The starting design is an antibody Fv that sits across a largely helical patch of RepC, a replication initiation protein from Rhizobium. Every structure and binding verdict here comes from computation, with no experiment behind it.

Target sequence: SLNAGDLGTACPDAMEFIGDVRSDRDLIMGVSRMRGAFGVSASGWEEATREIGALCASATLVYVVQMQTRPAPGSDPIKNAGGYFRAMVRLIKAGQVDLPREIFKMKTVHL

Starting design: VH: QVQLVQSGAEVKKPGASVKVSCKASGYDFTDGAIVWVRQAPGQGLEWMGDLYPYVNVKFYSENFKGRVTMTRDTSTSTVYMELSSLRSEDTAVYYCARRLRDSRILDHWGQGTLVTVSS VL: DIQMTQSPSSLSASVGDRVTITCQASQDIYNKLSWYQQKPGKAPKLLIYYADSLEDGVPSRFSGSGSGQDYTLTISSLQPEDFATYYCLQTQYIPRTFGQGTKLEIK

The predicted pose of the binder on its target:
Amino acid sequence: SLNAGDLGTACPDAMEFIGDVRSDRDLIMGVSRMRGAFGVSASGWEEATREIGALCASATLVYVVQMQTRPAPGSDPIKNAGGYFRAMVRLIKAGQVDLPREIFKMKTVHL
Amino acid sequence: QVQLVQSGAEVKKPGASVKVSCKASGYDFTDGAIVWVRQAPGQGLEWMGDLYPYVNVKFYSENFKGRVTMTRDTSTSTVYMELSSLRSEDTAVYYCARRLRDSRILDHWGQGTLVTVSS
Amino acid sequence: DIQMTQSPSSLSASVGDRVTITCQASQDIYNKLSWYQQKPGKAPKLLIYYADSLEDGVPSRFSGSGSGQDYTLTISSLQPEDFATYYCLQTQYIPRTFGQGTKLEIK
């Protein structure tokens, strides 16, 4: 499952924008303050948290921001973080993206 | 050596806009953020916003109600802060400061730009 | 939003005195607290970062301490060049917030 420590390791560049995270609450609070700068509206954020939960929505945005900041080798650049986030939320809700697995893959990219 | 050189003093009328520049040199301009801070006469320091040049991401203080716009020109390593709909209480010295990636500190500051708003 | 309460607002002291200035955050800021010195007409200058780390070139009479919500700047033996206004800044959270400042006057 997802936790703040795993995100910090996998997504170190994204942590620049939310500060130190020592709990799930820190993560959710930090991400909710960051979201607007990356094109996620208040209503879009509320919908995402309702659909996949606050922790998962937070982890999703952290992942998207990390990919925009330092994309995995061979990946297309993310041009619109807000749009990508909304697409990811839909895929996660549909069971078509395994977010913990994608986060695990990010750990190996930084080696 | 790191330098942040700001544009010169400006005198404006209420309702106008001002655009202050901050030219960075001596380090990788794309590393970290440029932070804007202002100080009204006899008052304390007030955070206005952060701009991250590498991703062109901005965080603005709500105290300015959307009147602040920050931009950057990577070809000249310059950041701009524009404050619109000026009021007399916007009279202040405006500083830019550097915050390196993974750093939480403002280790280098520009010399300041005095903006005077008077009729 | 994080409130930073700095005490005292002003202070008079003699050369050689030990001076203590405090800064209290409205919640834990995880030691993301820095101290700045500002002399009239000049930009602020970084003194202490991460609560207790001394910036290069800053005299060792300056020190910082604290954690959680409570932070302290200490000048162990006040010098004439230390009259200035001192600010704390928290950078754990957005918005970034300064304390209101402490004006230190030398008797």

Residues are numbered sequentially along each chain, not by an antibody scheme. Heavy-chain Tyr52, Tyr54, Val57 and Phe59 cover a mostly hydrophobic surface around the target's Phe17, Met34, Ala37 and Phe38. Heavy-chain Arg99 and Arg101 form salt bridges with target Glu16 and Asp13, respectively. Light-chain Tyr30, Lys32 and Gln92 meet a polar stretch of the target running from Gly19 to Asp26. Each trial edits the best design so far, called the parent sequence.

What does heavy-chain L100N + light-chain Y30W do? The leucine only grazes target Glu16, while the tyrosine lies against target Arg22 and Asp26 and hydrogen-bonds to the latter.

Result: Predicted binding is essentially unchanged, and the parent sequence stays. The asparagine finds no lasting contact. The tryptophan gives up Asp26 and rests on target Asp20, Val21 and Arg22, so its broader ring may offset the lost hydrogen bond, as may new heavy-chain contacts elsewhere.

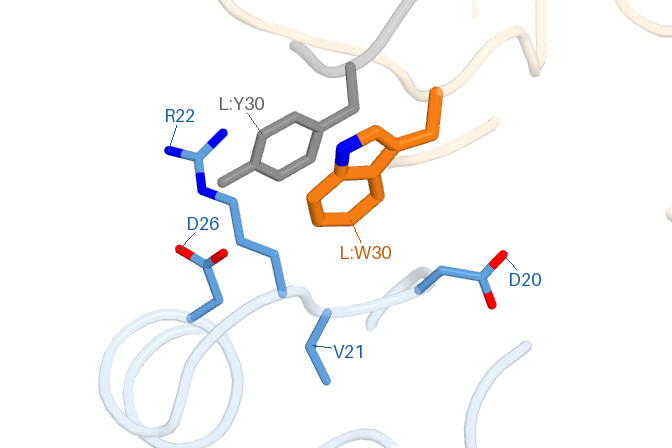
Light-chain Y30W near target Asp20, Val21, Arg22 and Asp26, with the old side chain gray, the new one orange and target residues blue. These views use one predicted model apiece and draw its polar contacts as dashes; the text follows the consensus of the predictions, so the two can differ.

How about heavy-chain L106F + light-chain Y30F? The leucine has no regular partner on the target, and the tyrosine uses its hydroxyl to bond with target Asp26.

Result: The variant ranks lower and is dropped. Light-chain Phe30 touches only target Arg22, and heavy-chain Phe106 makes no lasting contact. Losing Asp26 without added packing is a plausible cost, though the heavy-chain edit could also disturb its loop.

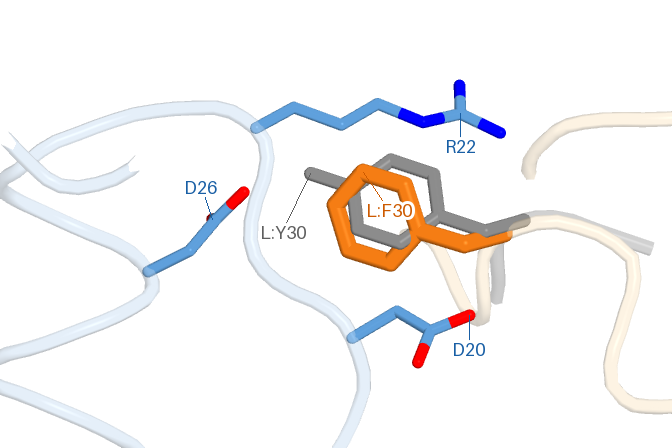
Light-chain Y30F beside target Asp20, Arg22 and Asp26.

What follows from heavy-chain K58T + R99N? The lysine just brushes target Ala37, and the arginine pairs with target Glu16.

Result: This design comes out far behind in the prediction, and the model cannot place it reliably. Removing two positive charges from a binder facing an acidic patch may contribute, but the paired edits do not show that the salt bridge itself is essential.

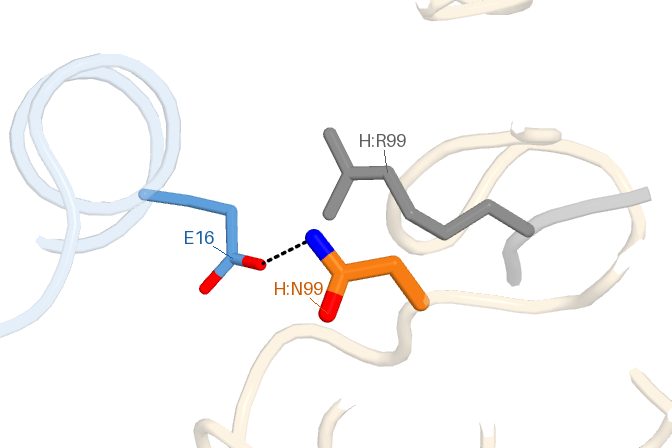
Heavy-chain R99N with target Glu16.

What happens with heavy-chain F59N + light-chain Y93G? The phenylalanine nestles among target Phe17, Met34 and Ala37, whereas the tyrosine scarcely reaches target Asp26 and Arg33.

Result: Predicted binding is sharply reduced, with no dependable arrangement of the complex. A small, polar asparagine probably covers that hydrophobic patch poorly, and glycine may loosen the light-chain loop. Either could explain the fall.

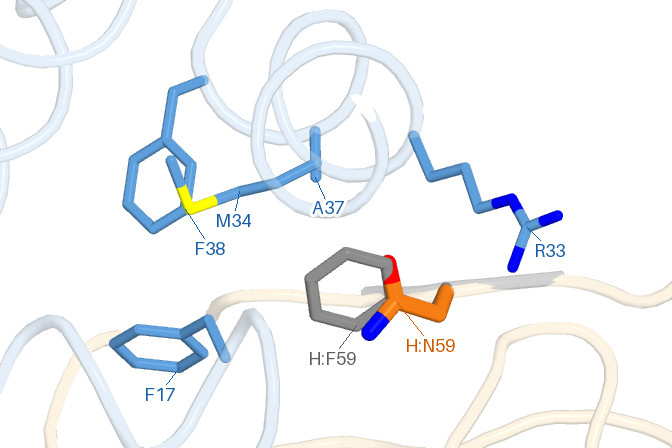
Heavy-chain F59N, laid onto the parent pose, among target Phe17, Met34, Ala37 and Phe38.

And light-chain Y93W alone? The tyrosine it replaces makes only glancing contact with target Asp26 and Arg33.

Result: The design is predicted to bind better and becomes the parent sequence. The tryptophan rests against target Asp26 and Met29, and neighboring light-chain Ile94 gains a backbone hydrogen bond to target Arg33. Some heavy-chain contacts also rearrange, but the likeliest explanation is that the larger ring fills space the tyrosine leaves open.

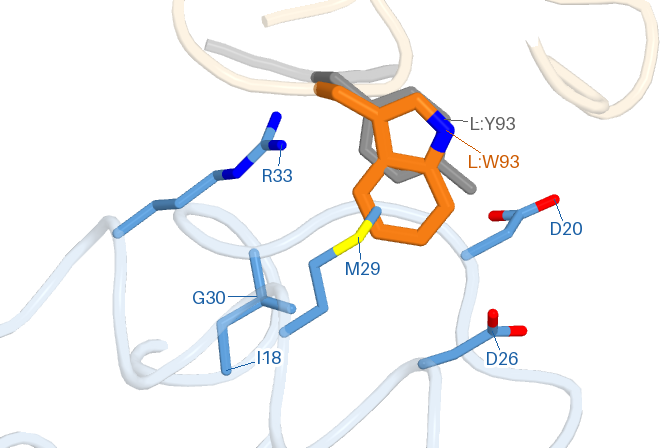
Light-chain Y93W near target Asp26, Met29, Gly30 and Arg33.

How does light-chain Y30D + Q92E fare? The tyrosine contacts target Arg22 and Asp26. The glutamine lies along target Gly19 and Asp20, hydrogen-bonding to the Asp20 backbone.

Result: By the model, this variant is far less likely to bind, and its placement is uncertain. Both edits bring negative charge toward the target's aspartates, which suggests repulsion. Glutamate also lacks the amide that lets glutamine donate a hydrogen bond.

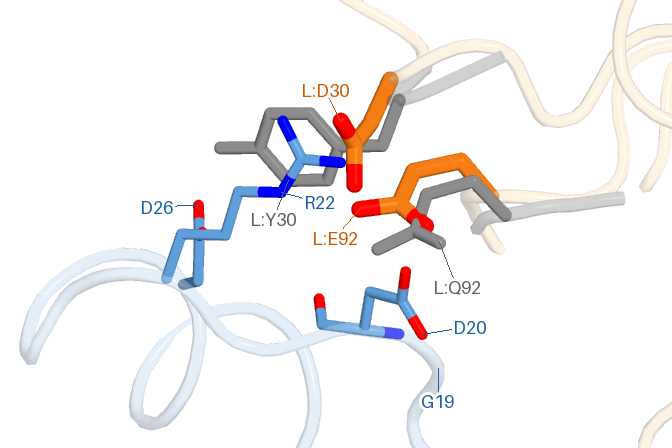
Light-chain Y30D + Q92E, laid onto the parent pose, with target Gly19, Asp20, Arg22 and Asp26.

What of light-chain Y30E + K32N? Alongside the tyrosine's bond to target Asp26, the lysine forms a salt bridge with target Asp20.

Result: It ranks far lower, and no trustworthy pose emerges. Adding an acid while removing a base probably leaves this loop mismatched with the target's aspartates, despite target Arg22 nearby.

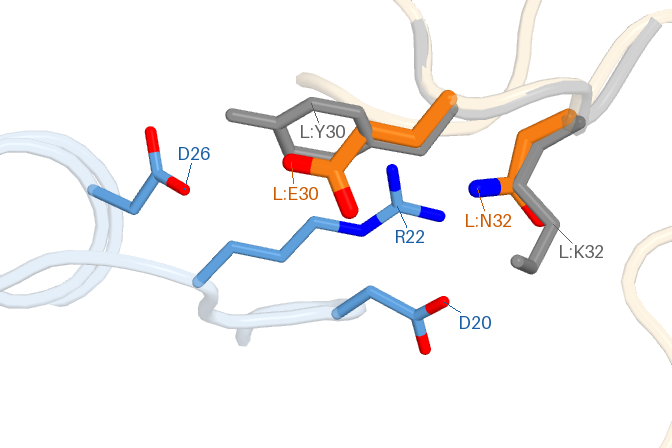
Light-chain Y30E + K32N, laid onto the parent pose, with target Asp20, Arg22 and Asp26.

Where does heavy-chain R99T + light-chain I94F land? The arginine holds a salt bridge with target Glu16, and the isoleucine bonds to target Arg33 through its own backbone.

Result: The pair comes out ahead in the prediction, and both edits are carried forward. The threonine has no stable contact, while the phenylalanine keeps the backbone bond and reaches target Phe17. Heavy-chain Tyr54 now hydrogen-bonds to target Glu16. The added aromatic packing may outweigh the lost salt bridge, although neither edit is tested alone.

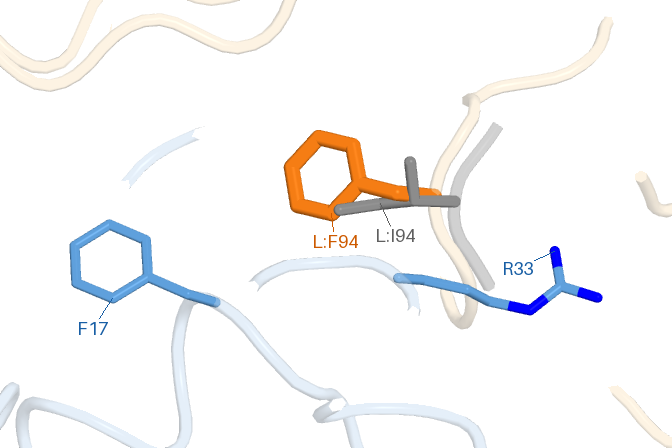
Light-chain I94F with target Phe17 and Arg33.

What comes of light-chain Y30F + W93I? The tyrosine now touches target Asp20, Arg22 and Asp26, and the tryptophan spans target Asp26, Met29 and Gly30.

Result: The variant is predicted to bind far worse. The binder shifts, the phenylalanine lets go of Asp26, and the isoleucine meets target Arg33 instead. Several heavy-chain contacts vanish too. Both edits withdraw from Asp26, which may leave the light chain poorly anchored on that helix.

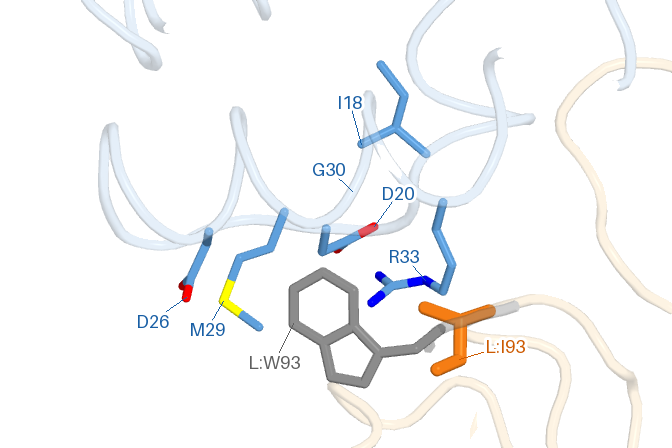
Light-chain W93I near target Asp26, Met29, Gly30 and Arg33.

How do two histidines, heavy-chain R101H + light-chain Y30H, compare? In this parent sequence the arginine leans on target Glu16, and the tyrosine still bonds to target Asp26.

Result: Predicted binding is greatly reduced, and the model settles on no convincing complex. Histidine is shorter than either residue and mostly uncharged, so it may reproduce neither the tyrosine's reach nor the arginine's attraction to an acidic surface.

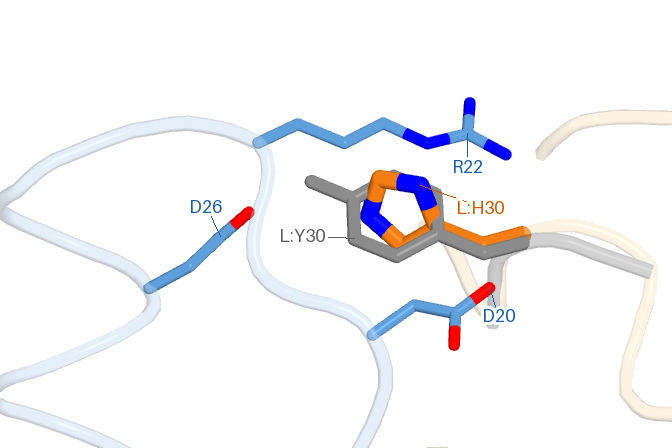
Light-chain Y30H, laid onto the parent pose, beside target Asp20, Arg22 and Asp26.

What about heavy-chain V57L + light-chain Y30R? The valine touches target Phe38, and the tyrosine lies over target Asp20, Arg22 and Asp26.

Result: This design ranks far lower. The new arginine forms a salt bridge with Asp26 and bonds to the Asp20 backbone, but it also sits close to the positive Arg22. The leucine meets target Phe17 in place of Phe38, and several heavy-chain contacts with target Glu16 disappear. Repulsion and those losses plausibly outweigh the new bonds.

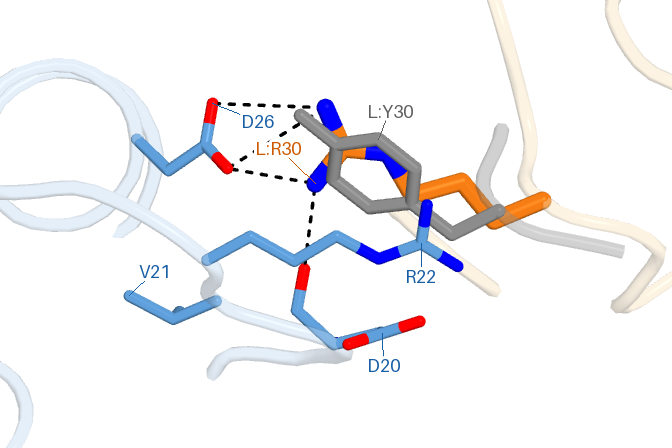
Light-chain Y30R among target Asp20, Val21, Arg22 and Asp26.

What does heavy-chain Y54L do by itself? This tyrosine currently hydrogen-bonds to target Glu16.

Result: The edit comes out behind in the prediction. Leucine makes no persistent contact with the target, probably because it has neither the ring's reach nor a hydroxyl to offer the carboxylate.

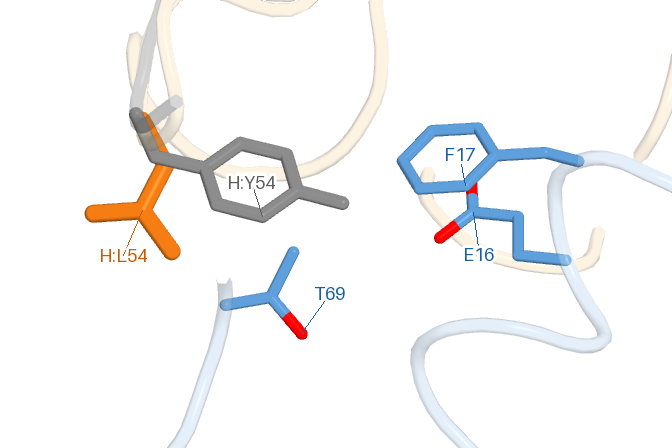
Heavy-chain Y54L near target Glu16, Phe17 and Thr69.

And heavy-chain Y54H + light-chain Y30D? These tyrosines hydrogen-bond to target Glu16 and Asp26, respectively.

Result: The variant is much less likely to bind, by the model. The histidine only skims target Asp13 and Glu16, and other contacts with Glu16 fall away. The aspartate gains a salt bridge to target Arg22 but lies near the like-charged target Asp20. This mixed patch seems to present a repelling neighbor to either charge at light-chain position 30.

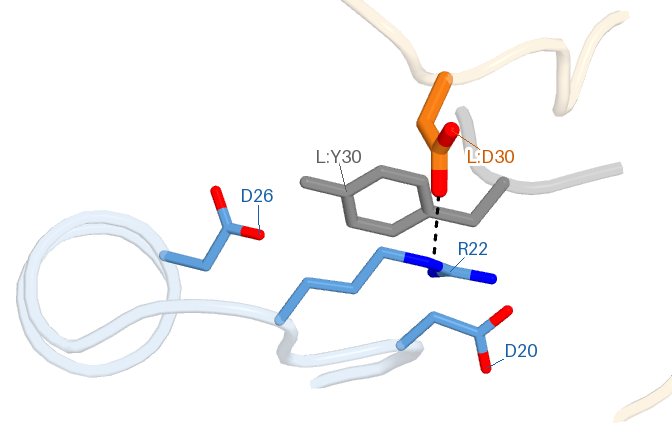
Light-chain Y30D with target Asp20, Arg22 and Asp26.

How does heavy-chain Y52F + light-chain P95L turn out? The tyrosine sits against target Glu16 and Phe17, and the proline is just within reach of target Arg33.

Result: It is predicted to bind far worse, with no reliable pose to inspect. Proline restricts the backbone, so replacing it may reshape the loop carrying light-chain Trp93 and Phe94. The missing tyrosine hydroxyl could matter as well.

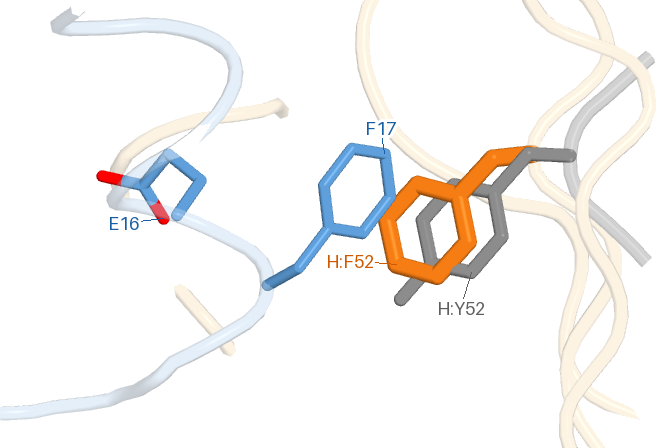
Heavy-chain Y52F with target Glu16 and Phe17.

What is the effect of heavy-chain L100F, where the leucine has no consistent contact with the target?

Result: Predicted binding is reduced. The phenylalanine finds no partner either, so its own contacts do not explain the outcome. Heavy-chain Tyr52 and Asp102 lose interactions with target Glu16, hinting at an indirect effect on loop shape.

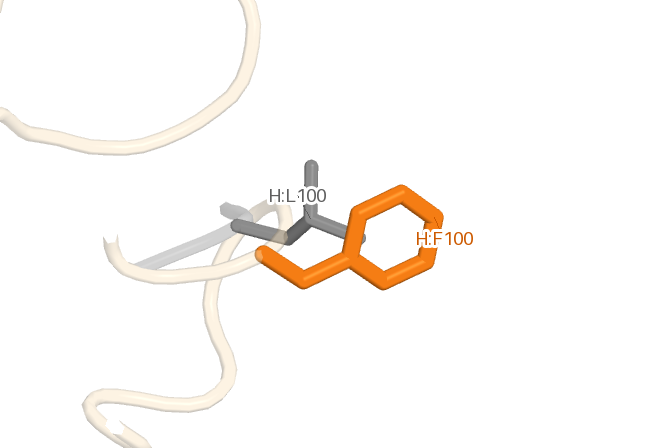
Heavy-chain L100F, with the old binder laid onto the new pose and no target residue close enough to draw.

What happens with heavy-chain V55I + T99K? The valine rests on target Thr69, while the threonine has no stable contact.

Result: Predicted binding is improved, and this becomes the parent sequence. The isoleucine reaches both Gln68 and Thr69 on the target, and the lysine restores a salt bridge with target Glu16. Heavy-chain Tyr54 and Arg104 give up their hydrogen bonds to that glutamate. Wider packing and the charge pair may both help, but their shares cannot be separated.

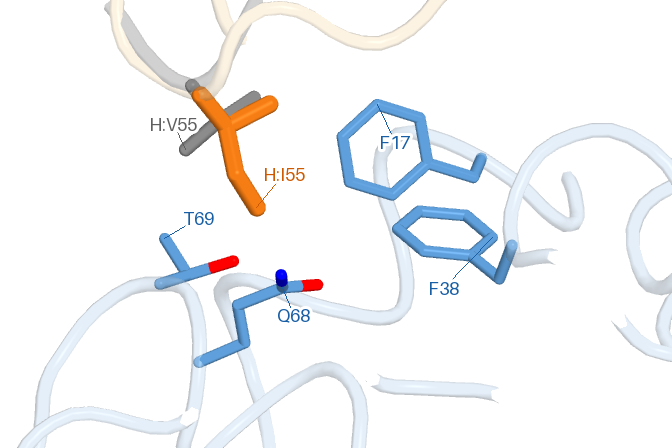
Heavy-chain V55I near target Phe17, Phe38, Gln68 and Thr69.

How does light-chain Y30Q compare? The tyrosine still covers target Asp20, Arg22 and Asp26, with its hydrogen bond to Asp26.

Result: Predicted binding is about unchanged, so the parent sequence keeps its tyrosine. The glutamine hydrogen-bonds to both Arg22 and Asp26, and heavy-chain Arg104 gains a salt bridge with target Asp20. A neutral amide that both donates and accepts hydrogen bonds can apparently stand in for the ring.

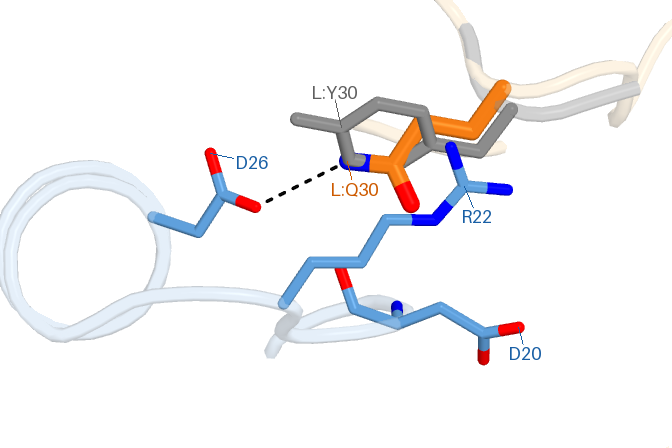
Light-chain Y30Q beside target Asp20, Arg22 and Asp26.

The best design overall carries heavy-chain V55I + R99K and light-chain Y93W + I94F relative to the start. It ranks far higher than the starting design, and its interface is predicted with confidence.

Final design: VH: QVQLVQSGAEVKKPGASVKVSCKASGYDFTDGAIVWVRQAPGQGLEWMGDLYPYINVKFYSENFKGRVTMTRDTSTSTVYMELSSLRSEDTAVYYCARKLRDSRILDHWGQGTLVTVSS VL: DIQMTQSPSSLSASVGDRVTITCQASQDIYNKLSWYQQKPGKAPKLLIYYADSLEDGVPSRFSGSGSGQDYTLTISSLQPEDFATYYCLQTQWFPRTFGQGTKLEIK

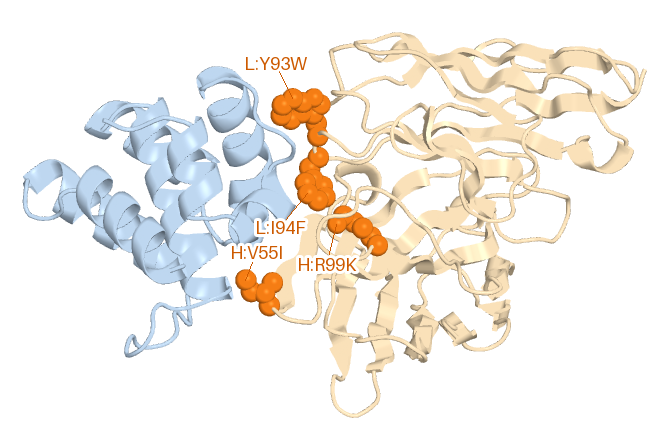
The whole final complex, with the target pale blue, the binder pale orange and side chains that differ from the start as orange spheres.

What, then, does this target want from a binder? The predictions favor aromatic cover for its hydrophobic surface: heavy-chain Tyr52 and Phe59 and light-chain Phe94 around target Phe17, and light-chain Trp93 over target Asp26, Met29 and Gly30. That tryptophan is the only gain traced to a single edit. Branched aliphatic side chains complete the patch, with heavy-chain Ile55 on target Gln68 and Thr69 and heavy-chain Val57 on target Phe38.

For the target's acids, the predictions favor positive charges and hydrogen-bond donors. Light-chain Lys32 and Gln92 serve target Asp20, while heavy-chain Lys99 and the backbone of heavy-chain Asp102 serve target Glu16, although a design can advance without the Glu16 salt bridge. Light-chain position 30 faces both charges and does best with a neutral side chain that has reach and can hydrogen-bond, such as tyrosine, glutamine or perhaps tryptophan.

The predictions disfavor leucine at heavy-chain position 54 and phenylalanine at heavy-chain position 100. On the less certain evidence of paired edits, they also argue against a charged residue, histidine or phenylalanine at light-chain position 30, added acids near target Asp20, smaller side chains at heavy-chain position 59 or light-chain position 93, and replacing light-chain Pro95.